# Substitutions in a nanobody against a Pseudomonas DUF1289 protein

The target is a DUF1289 domain-containing protein from Pseudomonas.

Target sequence: MNRIKTPCIGLCSTVYGDAVCRGCKRYDDEIIAWNGYDEARKGAVMQRLDGWLAQAMRDRCEVVDVERLLAGAKVLGVHGGSRAFVHHCAYEVIRRGARVITALEDYGIRLLPAVASLPLDELRDLLDQAVFQMAVQASTA

Starting nanobody, numbered sequentially along the chain: QVQLVETGGGLVQPGGSLRLSCTASGFPAGMNFRTWYRQAPGKQRELVAVINTKSGYTNYTDSVRGRFTISRDNTKNMVYLQMNSLKPEDTAVYYCNVATSLSWGQGTQVTVSS

Predicted structure:
């Protein structure tokens, strides 16, 4: 049986009252109910997270080689890397590798001109803040 | 609620200058990045400039590098785009944002024409 792994990165123990986890960007009710979701519902959550990351990456970086991405994700210890959620995988590579990666191209990720000289930890923070803002805006709709 | 207000657009001759202003409110604390985008008639919206208001990092798309300067005034919670040596191809509606495309202001029209 295929199981979608939790997107939790160890930062989901947010203070009571936050609508959106700062780490995984899920809504608080989704975190509470996650273990009771079937695979279709877990997949819908992951597709939403992947879609927000795709939007955050637009004009900034792009996945140009999925095989290299998946291989690099394994080397970095990114568990659950998947073709189904390539932007989430790419973000996790950047997040986990921000201080050790010297060439993102080795991980199948190309930087576009507007961020080409941005330190990877600042690129990580840019993407993180963009997705968090999308999640917060969506949560108040 | 989230609000993005762009001002400072107008009609200007080639070689002229304009300064755009952006206020962004209603966003979570710690949102340090501000971006300027533009959308020309018949084209997709494109990123123009980015600033990290905490670190001071800036960068630009190649077509405006050396002509446009993004800057900040953190005491007024303002971000600016100084546009010099304007060309007809800079004609567009200019938008600012907090590193996202979910919520957009009305934008401010810049028209460069003789």
């Amino acid at each position: 049986m295929n199981r979608i792994k939790t997107p939790c990165i160890g930062l989901c123990s947010t203070v009571y009252g936050d609508a959106v986890c700062r780490g995984c960007k899920r809504y608080d009710d989704e975190i509470i109910a996650w273990n009771g979701y079937d695979e279709a519902r877990k997949g819908a959550v992951m597709q939403r997270l992947d879609g927000w990351l795709a939007q955050a990456m637009r004009d900034r970086c792009e996945v140009v080689d999925v095989e290299r991405l998946l291989a690099g994700a394994k080397v970095l210890g990114v568990h659950g890397g998947s073709r189904a959620f390539v932007h989430h995988c790419a973000y996790e590579v950047i997040r986990r590798g921000a201080r050790v990666i010297t060439a993102l191209e080795d991980y199948g990720i190309r930087l576009l001109p507007a961020v080409a000289s941005l330190p990877l930890d600042e690129l990580r923070d840019l993407l993180d803040q963009a997705v968090f803002q999308m999640a917060v805006q969506a949560s108040t709709a | 609620q989230v609000q993005l207000v762009e001002t400072g657009g107008g009609l200007v001759q080639p070689g002229g200058s304009l300064r755009l202003s952006c206020t962004a409110s209603g966003f979570p604390a710690g949102m340090n990045f501000r971006t300027w985008y533009r959308q020309a008639p018949g084209k997709q919206r494109e990123l123009v400039a980015v600033i990290n208001t905490k670190s001071g990092y800036t960068n630009y798309t190649d077509s405006v590098r050396g002509r446009f300067t993004i800057s900040r005034d953190n005491t007024k919670n303002m971000v600016y785009l100084q546009m010099n040596s304007l060309k007809p191809e800079d004609t567009a509606v200019y938008y600012c944002n907090v590193a996202t495309s979910l919520s957009w202001g009305q934008g401010t029209q810049v028209t460069v024409s003789s």

None of these nanobodies has been made or assayed, so every structure and binding effect is a prediction.

1. Q: What do T35->E in CDR1 and N97->L in CDR3 do together? A: The pair is predicted to be damaging. In the starting nanobody, which is the working design, T35 grazes target R60 and N97 has no consistent partner. A glutamate might seem suited to that arginine, but the mutant cannot be placed reliably on the target, and the old contacts do not explain why.

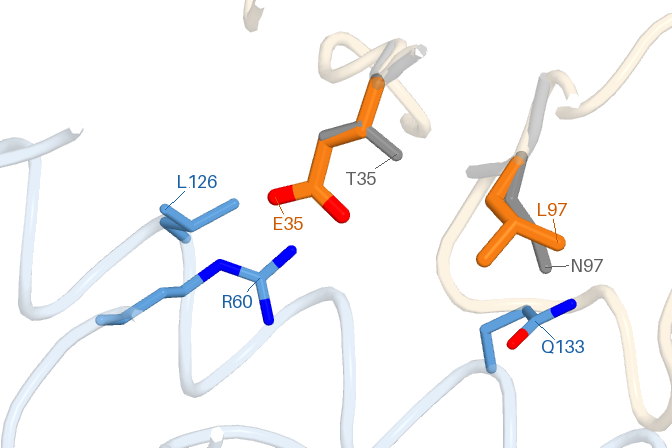
T35->E and N97->L overlaid on the earlier pose near target R60, L126 and Q133, with old side chains gray, new ones orange and target residues blue. Dashes in these pictures mark polar contacts in a single prediction; a bond that most other predictions lack is treated as absent in the text.

2. Q: How does M31->F in CDR1 fare? A: It is predicted to be damaging. M31 rests against Q129 and Q133 on a target helix, whereas the mutant has no dependable binding model. A rigid ring may fit this surface less easily than flexible methionine.

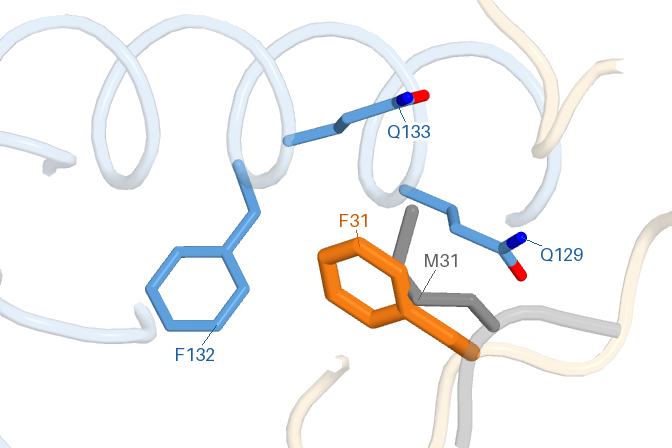
M31->F beside target Q129, F132 and Q133.

3. Q: What about F27->D in CDR1 with Y57->A in CDR2? A: The predicted effect is damaging. F27 lies against target Q133, and Y57 against target L118 and E122. The mutant's placement is uncertain. Removing both rings probably costs packing, though neither substitution can be blamed individually.

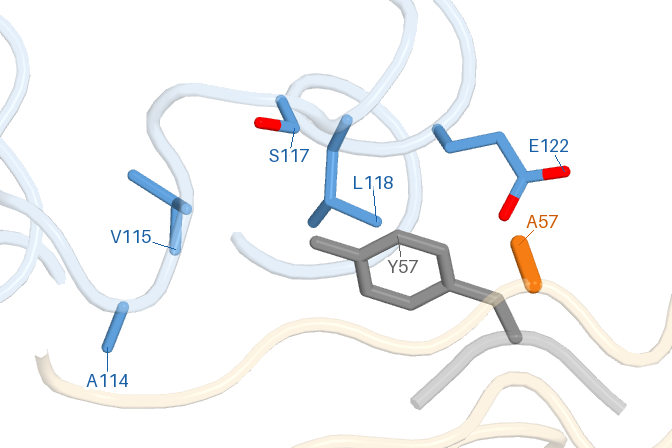
Y57->A near target S117, L118 and E122.

4. Q: What if F33->N in CDR1 accompanies Y57->M? A: This mutant is also predicted to be damaging. F33 covers D125, L126 and Q129 on the target helix, and a small polar amide may be a poor stand-in beside the leucine. No new contacts can be assigned, and Y57->M could contribute too.

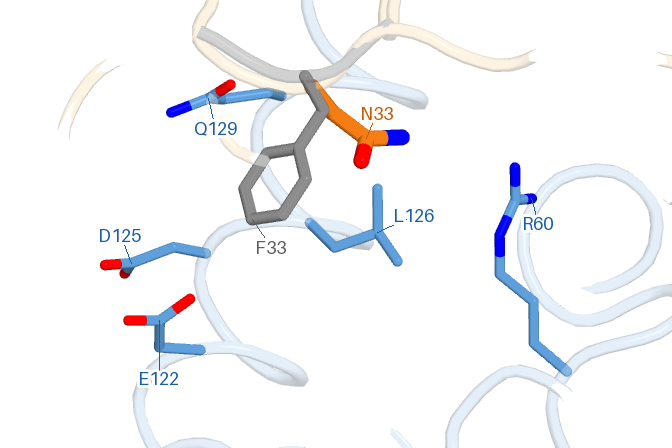
F33->N overlaid on the earlier pose near target D125, L126 and Q129.

5. Q: What does F33->W do alone? A: The substitution is predicted to be damaging. Tryptophan stays aromatic, yet the packing around target L126 gives way to an uncertain arrangement. This suggests that ring size and shape matter here.

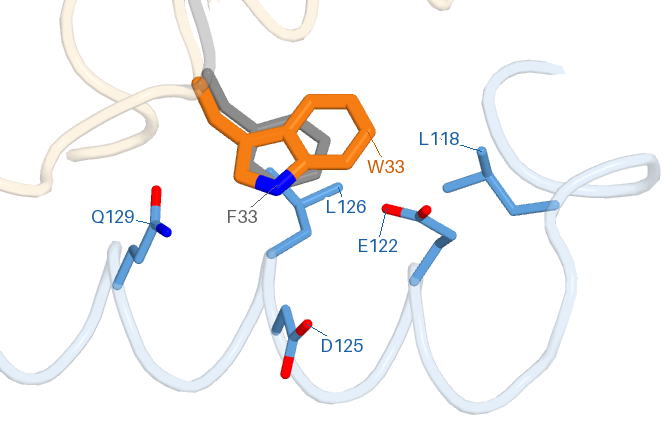
F33->W with target E122, D125, L126 and Q129.

6. Q: How does S101->K in CDR3 compare with the working design? A: It comes out as damaging in the prediction. S101 only brushes target Q55, and the lysine's position is unresolved. Added length or charge may be responsible, but the contacts offer little explanation.

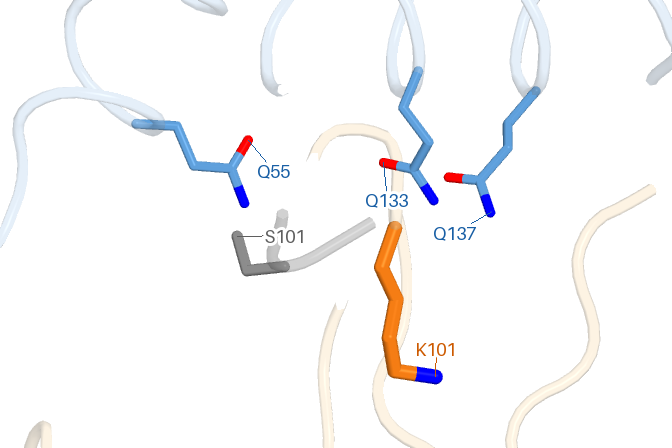
S101->K overlaid on the earlier pose near target Q55, Q133 and Q137.

7. Q: What follows from V50->W and S55->E, both in CDR2? A: Together they are predicted to be damaging. V50 lightly touches target A114, while S55 hydrogen-bonds to target E122. Tryptophan could crowd the target loop and glutamate could repel E122, but without a trustworthy model of the mutant, both remain guesses.

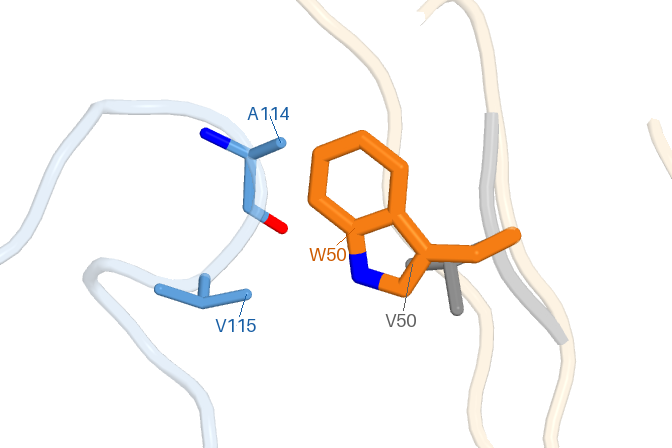
V50->W overlaid on the earlier pose near target A114 and V115.

8. Q: What happens with F33->P in CDR1 and V98->P in CDR3? A: The prolines are predicted to be damaging. The mutant gives up the F33 ring, alters a residue that skims target Q133, and finds no clear orientation. Proline also restricts the backbone and lacks an amide hydrogen, so either loop might be distorted.

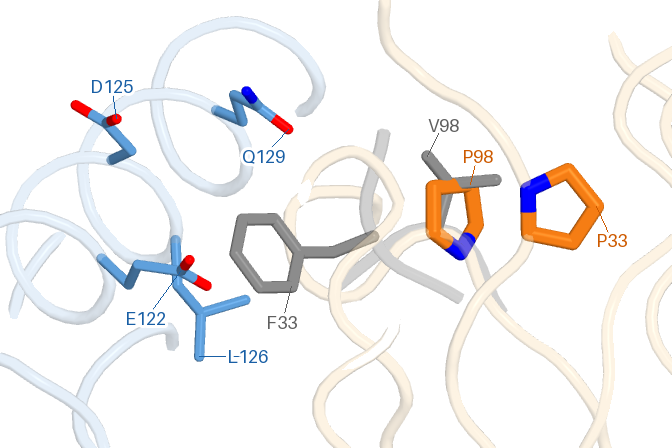
F33->P and V98->P overlaid on the earlier pose near target D125, L126 and Q129.

9. Q: What is the effect of A29->W in CDR1? A: It is predicted to be damaging. The alanine sits just within reach of target R22. Tryptophan can stack against arginine, but no convincing complex emerges, perhaps because the loop has no room for it.

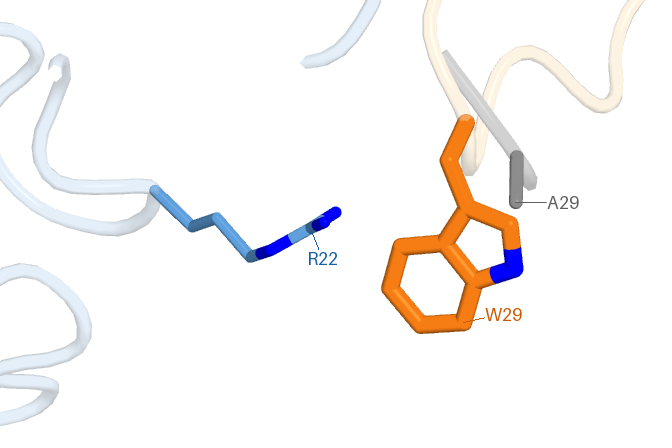
A29->W beside target R22.

10. Q: How does F33->G combine with T100->I in CDR3? A: The combination is predicted to be damaging. T100 leans on target M134, a reasonable neighbor for isoleucine, while glycine removes all of the F33 side-chain packing. That loss is a plausible cause, but the mutant's contacts are unknown and the two effects cannot be separated.

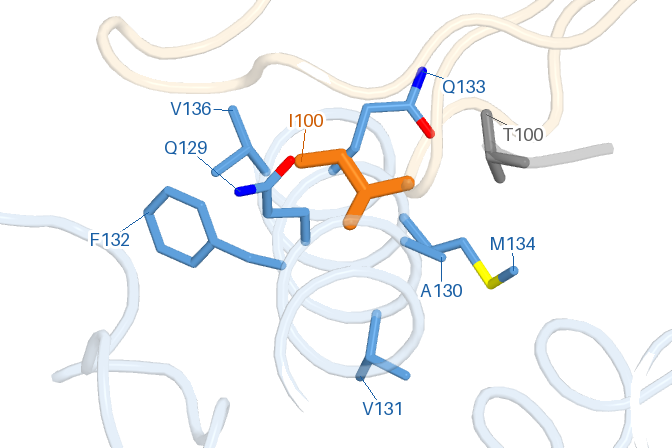
T100->I overlaid on the earlier pose near target A130, Q133 and M134.

11. Q: What about the CDR1 neighbors G30->D and M31->H? A: This pair is predicted to be damaging. The G30 backbone hydrogen-bonds to target Q129, which M31 also touches. The mutant has no well-defined bound position. Losing glycine's flexibility or putting a ring at position 31 could unsettle the loop.

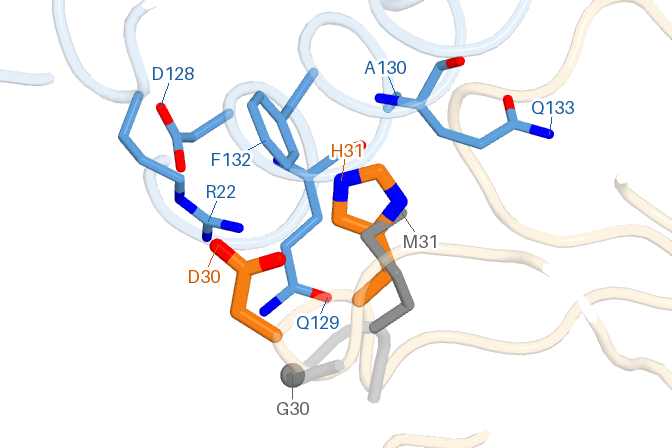
G30->D and M31->H overlaid on the earlier pose near target R22, Q129, F132 and Q133.

12. Q: What does S55->F in CDR2 do? A: It is predicted to be damaging, so the starting nanobody remains the working design. Phenylalanine lacks the hydroxyl that bonds to target E122. Although the new ring cannot be located reliably, the result suggests that this spot prefers a small hydrogen-bond donor.

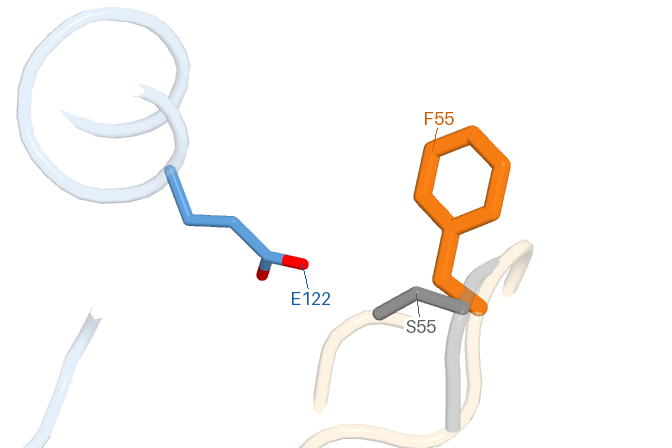
S55->F overlaid on the earlier pose beside target E122.

13. Q: What comes of V98->T with T100->F in CDR3? A: The pair is predicted to be strongly advantageous, and both substitutions enter the working design. T98 skims target Q133 just as valine does. F100 keeps the contact with target M134 and also reaches A130. Elsewhere, binder M31 gains packing against target F132, and binder N59 against target V115 and S117. Better coverage of a hydrophobic patch is a likely explanation, though neither substitution is tested alone.

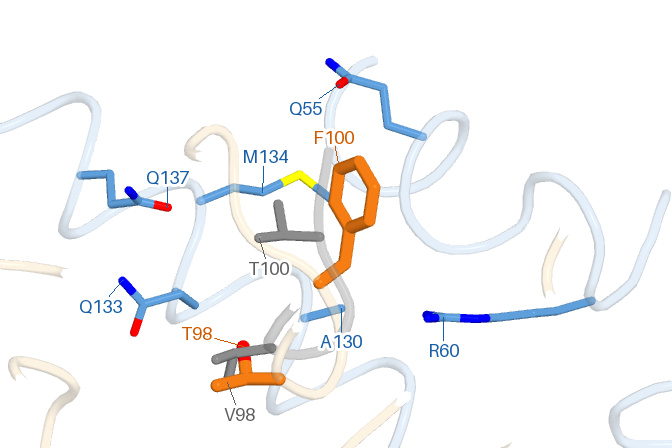
V98->T and T100->F with target A130, Q133 and M134.

14. Q: How does the working design respond to V50->S in CDR2? A: The change is predicted to be severely damaging and is not kept. V50 lightly touches target A114, L118 and L126, whereas serine holds no lasting contact. Binder N59 also loses packing against target A114 and S117, as does binder P28 against target F132. Valine may fill a small nonpolar space that supports the surrounding interface.

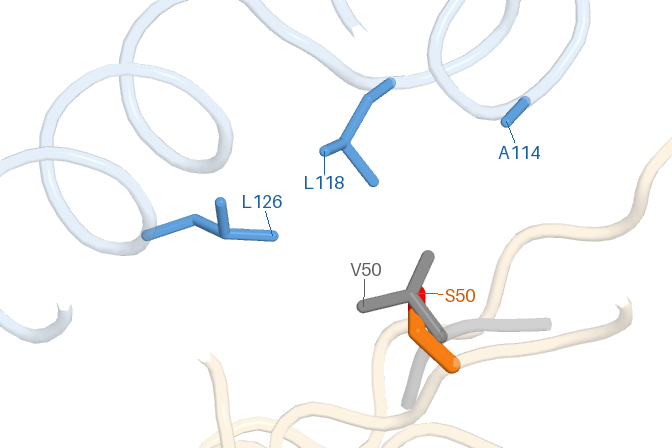
V50->S among target A114, L118 and L126.

15. Q: What does Y57->R in CDR2 do? A: It is predicted to be advantageous and is carried forward. In the working design, Y57 lies against target P119 and E122. Arginine keeps both contacts, reaches target L118 and forms a salt bridge with E122. Binder F33 and L47 pick up target E122 and D59, respectively. The charge pairing and extra packing apparently outweigh the backbone hydrogen bonds lost between binder A29, F33 and N59 and target R22, Q129 and A114, in that order.

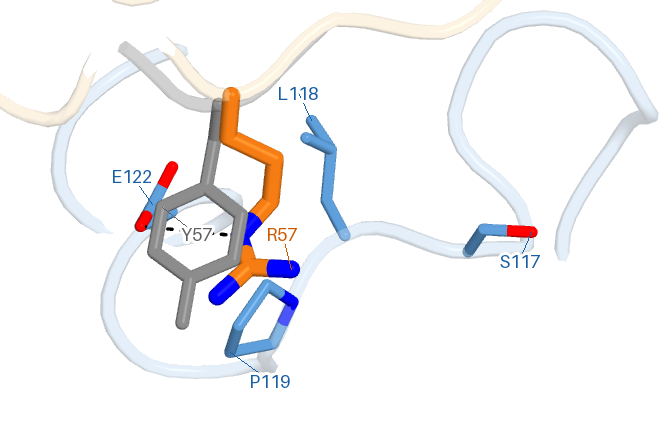
Y57->R with target S117, L118, P119 and E122.

16. Q: How does N59->S in CDR2 fare? A: Predicted to be advantageous, it joins the working design. N59 rests against target A114, V115 and S117. Serine hydrogen-bonds to the backbone of target A114, A116 and S117 while nestling against V115, S117 and L118. Binder A29 regains its backbone bond to target R22, and binder T61 meets target A114. The shorter side chain probably lets this target loop settle closer.

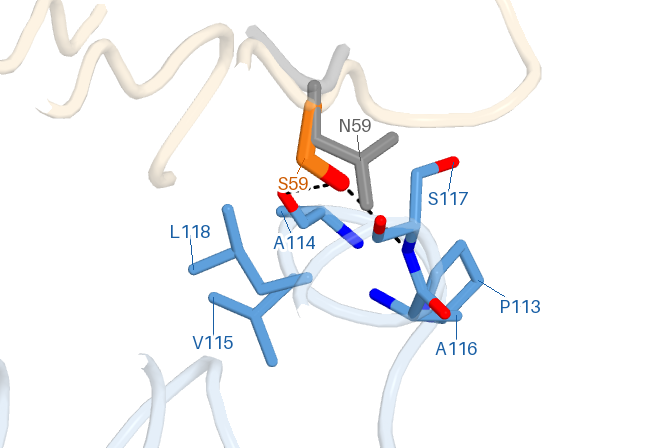
N59->S beside target residues P113 through L118.

The best design overall is mutant 16, which carries V98->T, T100->F, Y57->R and N59->S. Together these are predicted to be strongly advantageous over the start, and the interface is modelled with confidence.

Final sequence: QVQLVETGGGLVQPGGSLRLSCTASGFPAGMNFRTWYRQAPGKQRELVAVINTKSGRTSYTDSVRGRFTISRDNTKNMVYLQMNSLKPEDTAVYYCNTAFSLSWGQGTQVTVSS

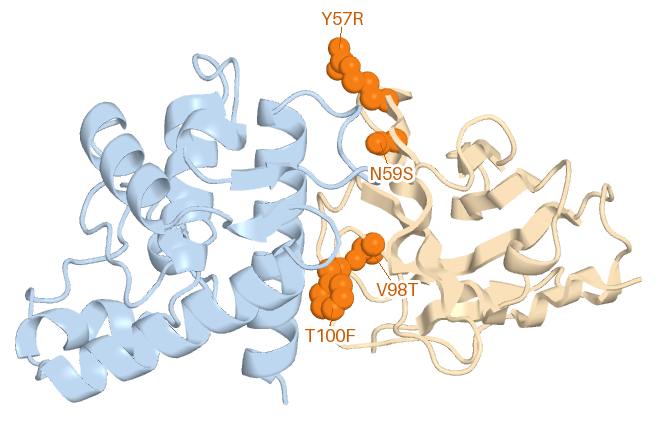
The whole final complex, with the target pale blue, the binder pale orange and the side chains that differ from the start as orange spheres.

Along the target's helical face from E122 to Q137, the predictions favor well-fitted nonpolar side chains. In CDR1, that means F33 over target L126, with F27, P28 and M31 around target F132 and Q133. In CDR3, it means F100, introduced alongside T98, over target A130 and M134, with A99 and L102 nearby.

Around target E122, they favor hydrogen-bond donors and positive charge, supplied by binder N52, S55 and R57. The target loop from A114 to L118 suits a small hydroxyl at binder position 59 and a compact hydrophobic residue at position 50. Framework Y37 and L47 also touch the target, but neither is varied.

The predictions argue against replacing binder F33, against rings at positions 29, 31 and 55, and against serine at 50 or lysine at 101. Lightly touching residues deserve care too, since V50 makes only faint contacts and yet replacing it with serine carries a large predicted cost.